Biochemist: The target is a YdeI/OmpD-associated family protein from Myxococcota: MPGHVRAALDKRDLLEAFRARPRYQQDDYLKWLALAVGEAAKKARLAQFLDELAAGDKFKGEPWSPPPPVARATSPDAG

The starting antibody Fv, numbered sequentially along each chain, is: VH: QVQLQESGPGLVAPSQSLSITCTVSGFSLSSASLNWVRQPPGKGLEWLGMISSSGSTNYNSALKSRLSISKDNSKSQVFLKMNSLHTDDTARYYCARSWAGMFIYWGQGTTVTVSS VL: DIVLTQSPASLSASVGETVTITCRASGNVKKSLAWYQQKQGKSPQLLVYYTSKLADGVPSRFSGSGSGTQYSLKINSLQPDDFGSYYCQHNYYEITTFGGGTKLEIK

Structure prediction before any mutation:
């Protein structure tokens, strides 16, 4: 994780919210932030990233909600 | 079970320093943000400051010169120090765990009275 | 720093009534606005977060709304357990503050 992204998460108290996202979202967010071209795009993506973590219901502009829990009566181990 | 417990001196003389300890259980301080909030008798809530999981601190702007927040992750303890007390610092002092900037777990608070 | 102004400072109401408490911010808090309930002698408890999302276990007769600098908490069909104090809190910026509180009393 780049230092400036971690600092921004700490300042907004969003590090735990980021770590609670599925791994594919964590990885994709960091890649998306790194691929921004130009200072305006970098600033806009960082702001969107932090706002989406605070709201908890979007992922890179698309609606998202945590999936429902896997049914507990399953069982043991699906694997 | 998440628990937060404040422990403080009860009574402190003006001009002295206040030290309060928040002892936590049920979660790790290396992964959580902790805040201090106070409430004078019959009055509203006042945020004092935060220490992040990484140890970074933010403070109430009006009180910043008198406040210090630190922690010991291995002891599960967060510390509040406030210097140069006066009677207006009389309050119930809470520690609270935050998540995404909101206070999800609160201690019961400890009353501190600043009086001669 | 953002100043939150709550109104009214106190409010008397009867069981079964609907009340609205407002919170005005001195700058845009981008919907990062929470509400806390504090019953007499108890610690505050999170009630609403991100303007309108209910914390776990909060009844649906509570609702939050707003954007920008203007936010509201509405309580439908007041119950005896709802009397106490209510505080708004913003958390968009590095420094967070509380509103001055609204005391809700039984009429």
């Amino acid at each position: 994780m780049p230092g400036h992204v971690r600092a921004a998460l700490d300042k907004r108290d969003l590090l735990e919210a980021f770590r609670a996202r599925p791994r594919y979202q964590q990885d994709d967010y960091l890649k998306w932030l790194a691929l921004a071209v130009g200072e305006a795009a970098k600033k806009a993506r960082l702001a969107q990233f932090l706002d989406e973590l605070a709201a908890g219901d979007k992922f890179k502009g698309e609606p998202w909600s945590p999936p429902p829990p896997v049914a507990r009566a399953t069982s043991p181990d699906a694997g | 079970q998440v628990q937060l417990q404040e422990s403080g001196p009860g009574l402190v003389a003006p001009s002295q320093s206040l030290s309060i300890t928040c002892t936590v259980s049920g979660f790790s301080l290396s992964s959580a943000s902790l805040n201090w909030v106070r409430q004078p008798p019959g009055k509203g809530l006042e945020w004092l400051g935060m220490i992040s999981s990484s140890g970074s601190t933010n403070y109430n702007s009006a009180l910043k010169s008198r406040l210090s927040i630190s922690k010991d992750n291995s002891k599960s303890q967060v510390f509040l120090k406030m210097n140069s007390l006066h009677t207006d610092d009389t309050a119930r002092y809470y520690c609270a765990r935050s998540w995404a900037g909101m206070f999800i777990y609160w201690g019961q608070g400890t009353t501190v009275t600043v009086s001669s | 720093d953002i100043v939150l102004t709550q109104s009214p400072a106190s409010l008397s109401a009867s069981v079964g009534e609907t009340v609205t408490i407002t919170c005005r911010a001195s700058g845009n808090v981008k919907k990062s606005l929470a509400w806390y309930q504090q019953k007499q002698g108890k610690s505050p408890q999170l009630l609403v977060y991100y303007t309108s999302k209910l914390a776990d276990g909060v009844p649906s007769r509570f609702s939050g709304s707003g954007s920008g600098t203007q936010y509201s908490l509405k309580i439908n069909s007041l119950q005896p357990d709802d009397f106490g104090s209510y505080y708004c809190q913003h958390n968009y910026y590095e420094i967070t503050t509380f509103g001055g509180g609204t005391k809700l009393e039984i009429k």

Structural biologist: All structures and binding outcomes here are computed predictions, not measurements.

Biochemist: What does VH Ser33Thr + VL Tyr50Lys + VL Tyr92Leu do?

Structural biologist: That mutant is less likely to bind, by the model, so the starting design remains the parent. VH Thr33 keeps the hydrogen bond to target Asp13, but replacing the tyrosines costs VL 50 its packing against target Ala54 and VL 92 its packing against target Arg12. The pose shifts, and VL Lys53 loses its salt bridge to target Asp57. No single substitution can be blamed.

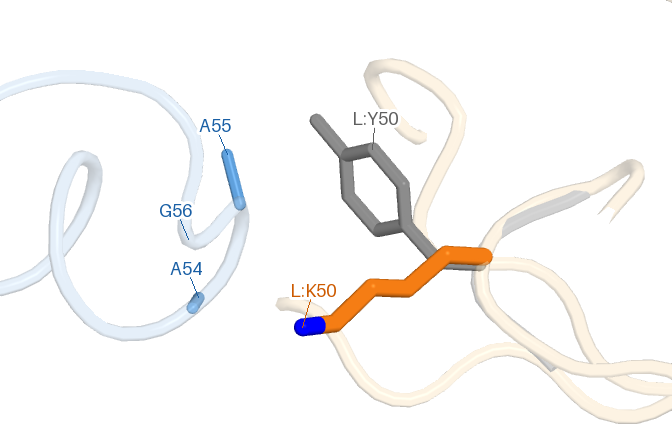
VL Tyr50Lys, with the old side chain gray, the new one orange, and target Ala54, Ala55 and Gly56 blue. Only one of the repeated predictions is pictured each time, with dashes for its possible hydrogen bonds; the discussion ignores those that don't recur across predictions.

Biochemist: And VH Ser33Asn alone?

Structural biologist: The model makes it far less likely to bind. Asparagine still hydrogen-bonds to target Asp13 and also packs against it, while VH Met50 loses that contact. These small changes don't explain so large a drop.

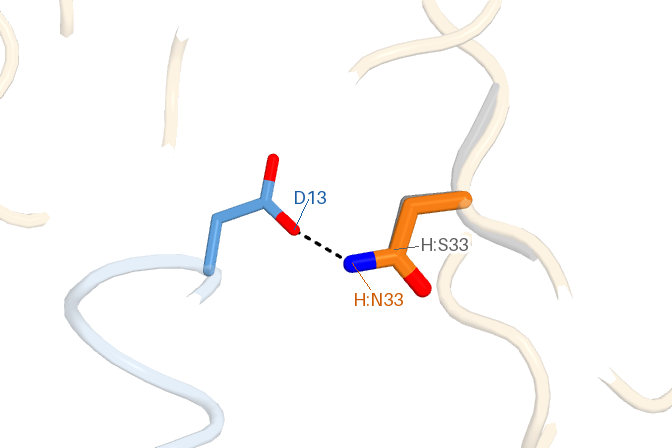
VH Ser33Asn beside target Asp13.

Biochemist: What about VH Ser54Leu, in CDR-H2?

Structural biologist: It is predicted to be more likely to bind and becomes the parent. Serine hydrogen-bonds to target Asp10, whereas leucine lies against Arg6, Asp10 and Leu15. VH Ser52 and Ser56 now bond to that aspartate, so the gain plausibly comes from adding packing while keeping the carboxylate satisfied.

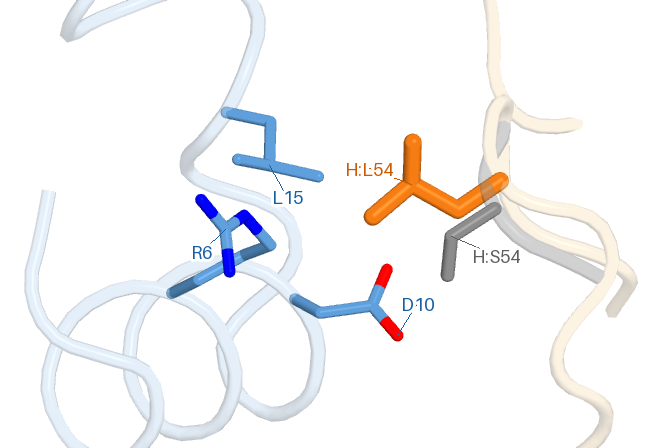
VH Ser54Leu with target Arg6, Asp10 and Leu15.

Biochemist: How does VH Ser33Arg fare?

Structural biologist: By the model, it is about as likely to bind as the parent, so serine stays. Arginine replaces the hydrogen bond to target Asp13 with salt bridges to Asp10 and Asp13. The cost of desolvating and ordering a long, charged side chain may cancel their benefit.

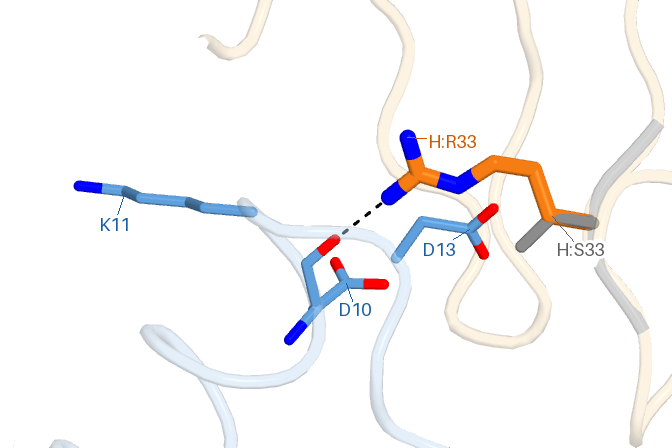
VH Ser33Arg with target Asp10, Lys11 and Asp13.

Biochemist: And VH Ala100Glu, in CDR-H3?

Structural biologist: Binding becomes far less likely in the model. Alanine's backbone hydrogen-bonds to that of target Asp13, but the mutant cannot be placed reliably, so its contacts are unknown. A larger, acidic residue may fit poorly so near an aspartate.

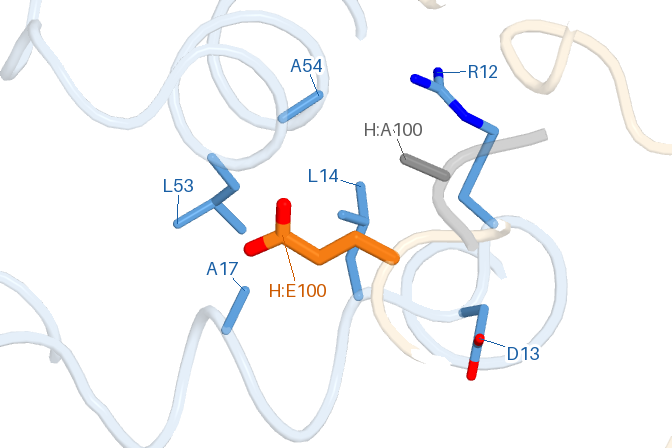
VH Ala100Glu with target Arg12, Asp13, Leu14, Ala17, Leu53 and Ala54.

Biochemist: What happens with VH Ser31Asp?

Structural biologist: The modelled likelihood of binding is essentially unchanged, and the parent stands. This CDR-H1 serine only grazes target Glu16. The mutant gains a backbone hydrogen bond to target Arg19, with packing elsewhere on target Pro69 and Val70, to no evident benefit.

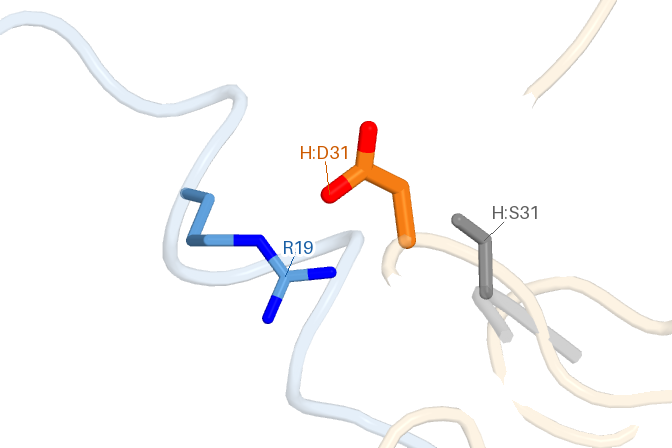
VH Ser31Asp beside target Arg19.

Biochemist: And VL Tyr92Trp, in CDR-L3?

Structural biologist: Far less likely to bind, the model says. Tryptophan keeps the backbone hydrogen bond to target Arg12, but its ring lies on Asp51, Ala54 and Ala55 instead of the arginine. The pose shifts, breaking the VL Lys53 salt bridge and the VH Ser56 hydrogen bond. The larger ring seems to disrupt more than it adds.

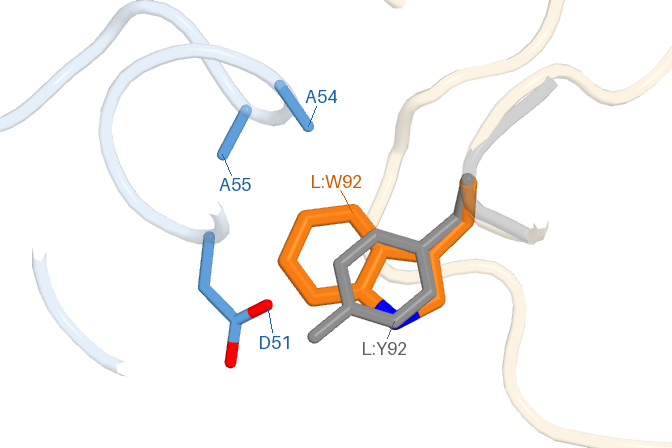
VL Tyr92Trp with target Asp51, Ala54 and Ala55.

Biochemist: What about VL Ser32Phe, in CDR-L1?

Structural biologist: This mutant is more likely to bind, by the model, and is the new parent. Serine scarcely reaches target Arg12; phenylalanine covers target Asp51, Ala54 and Ala55, taking over the Ala54 contact from VL Tyr50. The alanine methyl groups probably suit a ring, and from this position it reaches them while VL Tyr92 keeps its contacts.

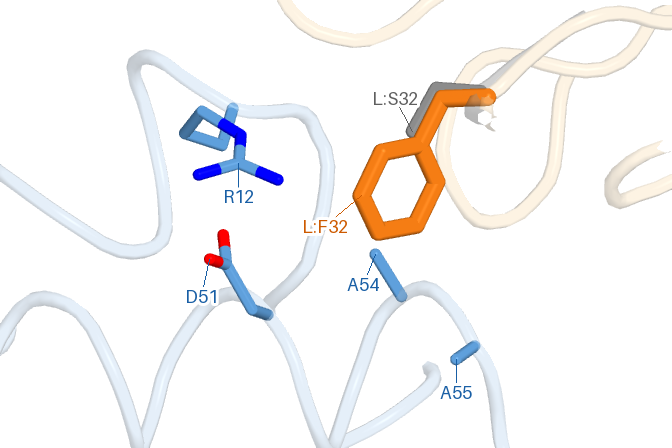
VL Ser32Phe with target Arg12, Asp51, Ala54 and Ala55.

Biochemist: How about VH Leu54Ile + VH Arg97Pro + VL Asp56Glu?

Structural biologist: The model rates it far less likely to bind. VH Ile54 touches target Asp10 but loses Arg6 and Leu15, proline removes the salt bridge to target Glu16, and the pose moves. VL 56 has no lasting contact either way. Both VH losses could matter, but their effects can't be separated.

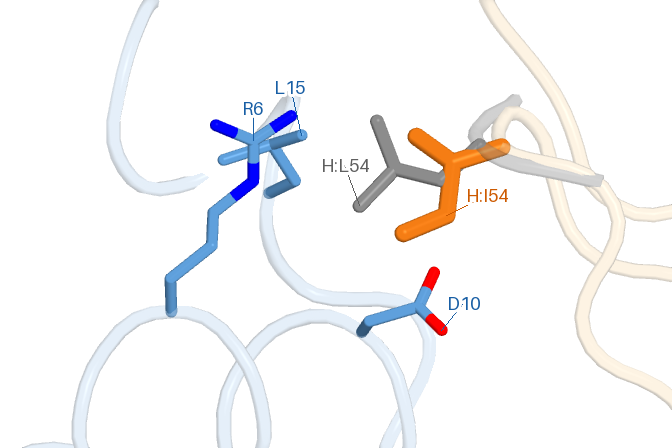
VH Leu54Ile with target Arg6, Asp10 and Leu15.

Biochemist: And VL Phe32Ile + VL Ala55Val + VL Tyr92Met?

Structural biologist: Predicted binding is far less likely. Of phenylalanine's partners, isoleucine retains only target Ala54, while methionine loses tyrosine's hold on target Arg12. VL 55 makes no stable contact before or after. The pose shifts, and losing both rings is a plausible cause, though neither change is isolated.

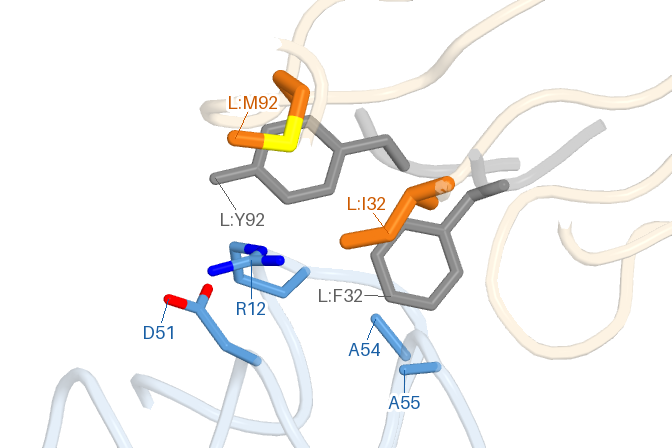
VL Phe32Ile + VL Tyr92Met with target Arg12, Asp51, Ala54 and Ala55.

Biochemist: What does VH Ala100Phe do?

Structural biologist: It leaves the antibody far less likely to bind in the model. The ring reaches target Ala17, Leu53 and Ala54, but the backbone hydrogen bonds from VH 100 and Gly101 to target Asp13 disappear, and VH Trp99 leaves target Ala17. The bulk apparently pushes the loop out of place.

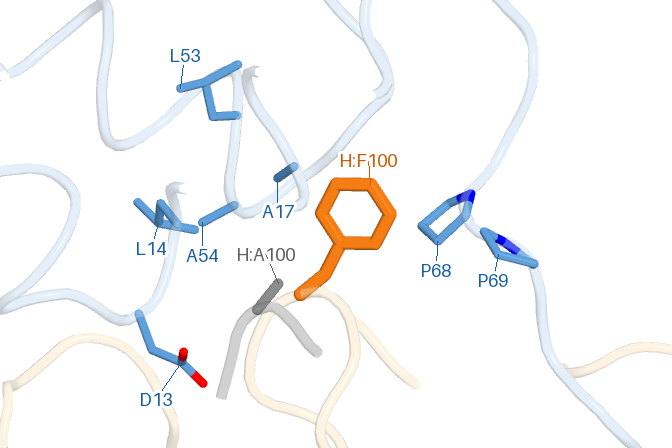
VH Ala100Phe with target residues including Asp13, Ala17, Leu53 and Ala54.

Biochemist: And VH Tyr105Glu?

Structural biologist: The model sees no real change in the likelihood of binding, so tyrosine stays. It rests against target Ala73, while glutamate finds no steady partner, suggesting that this contact contributes little.

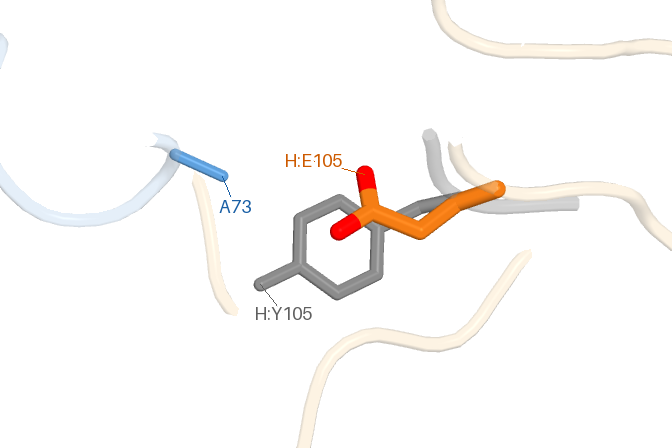
VH Tyr105Glu beside target Ala73.

Biochemist: What about VH Ser52Lys?

Structural biologist: It is less likely to bind, by the model. Serine hydrogen-bonds to target Asp10; lysine packs there and bonds to its backbone without forming a salt bridge. VH Ala100 also loses its backbone bond to target Asp13, which may explain the decline.

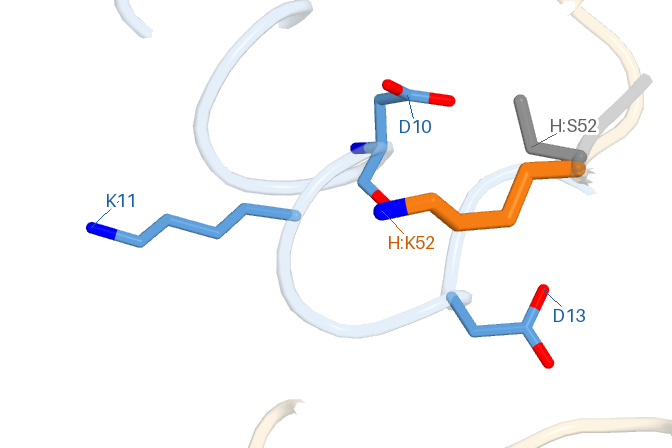
VH Ser52Lys with target Asp10, Lys11 and Asp13.

Biochemist: How does VH Ala100Tyr compare with the parent?

Structural biologist: The prediction is that it is far less likely to bind. Like phenylalanine, tyrosine meets target Ala17, Leu53 and Ala54 at the expense of the loop's backbone bonds to target Asp13. Together with glutamate, the rings suggest that this position needs a small residue.

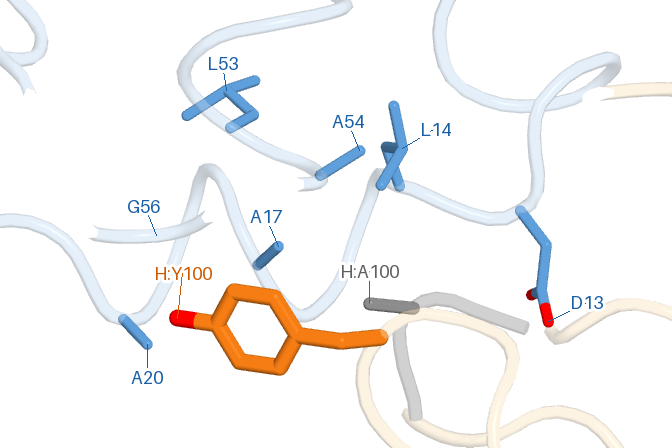
VH Ala100Tyr with target residues including Asp13, Ala17, Leu53 and Ala54.

Biochemist: And VH Met50Arg + VH Trp99Tyr + VL Lys31Glu?

Structural biologist: The model finds this mutant more likely to bind, and it becomes the parent. The pose shifts, and VH Arg50 packs against target Asp13, which methionine only brushes. VH Tyr99 keeps tryptophan's contacts with target Glu16 and Ala17, while VL 31 has no persistent contact in either form. Positive charge near the aspartate may help, but no salt bridge appears, and the credit can't be assigned to one substitution.

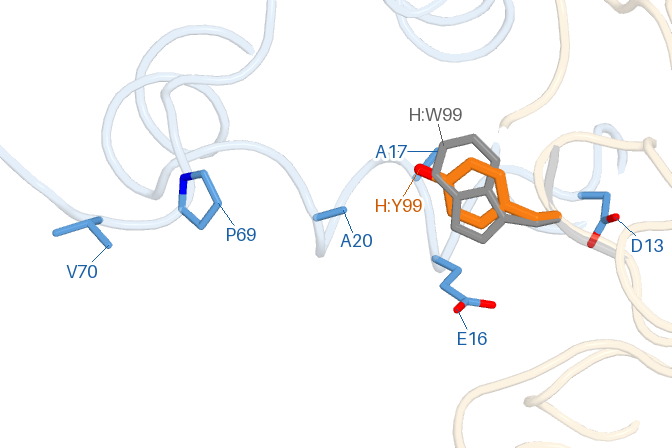
VH Trp99Tyr with target residues including Asp13, Glu16 and Ala17.

Biochemist: What about VH Ser56Ile?

Structural biologist: Binding is about equally likely in the model, so serine is retained. Isoleucine trades a hydrogen bond to target Asp10 for packing on the same residue, apparently an even exchange.

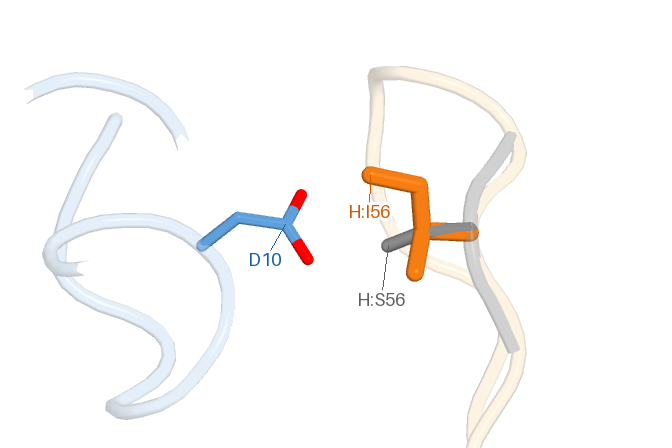
VH Ser56Ile beside target Asp10.

Biochemist: Which design is best overall?

Structural biologist: The one carrying VH Met50Arg + VH Ser54Leu + VH Trp99Tyr + VL Lys31Glu + VL Ser32Phe. By the model it is far more likely to bind than the start, and its interface is confidently predicted. Its sequence is: VH: QVQLQESGPGLVAPSQSLSITCTVSGFSLSSASLNWVRQPPGKGLEWLGRISSLGSTNYNSALKSRLSISKDNSKSQVFLKMNSLHTDDTARYYCARSYAGMFIYWGQGTTVTVSS VL: DIVLTQSPASLSASVGETVTITCRASGNVKEFLAWYQQKQGKSPQLLVYYTSKLADGVPSRFSGSGSGTQYSLKINSLQPDDFGSYYCQHNYYEITTFGGGTKLEIK

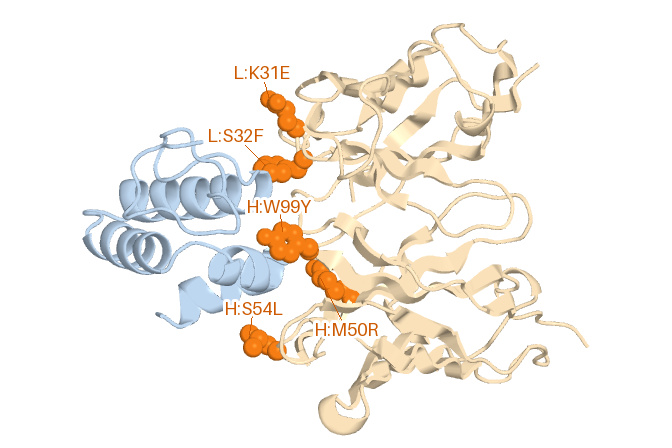
The final complex, with the target pale blue, the binder pale orange and side chains that differ from the start as orange spheres.

Biochemist: So what does this target want from a binder?

Structural biologist: The predictions favor polar partners for its acidic residues. Target Asp13 takes hydrogen bonds from VH Ser33, Ser98 and the backbone of Ala100 and Gly101, with VH Arg50 alongside. Target Asp10 pairs with VH Ser52 and Ser56, though the latter tolerates isoleucine. VH Arg97 and VL Lys53 form salt bridges to target Glu16 and Asp57, respectively.

Around these, they favor hydrophobic or aromatic packing: VH Leu54 by target Arg6 and Leu15, a ring at VH 99 over target Glu16 and Ala17, VL Phe32 and Tyr50 on the target's Ala54 and Ala55 patch, and VL Tyr92 against target Arg12.

They disfavor bulk at VH 100, asparagine at VH 33, lysine at VH 52 and tryptophan at VL 92. Extra contacts or a complementary charge alone do not ensure a predicted gain, especially when the backbone bonds to target Asp13 are lost.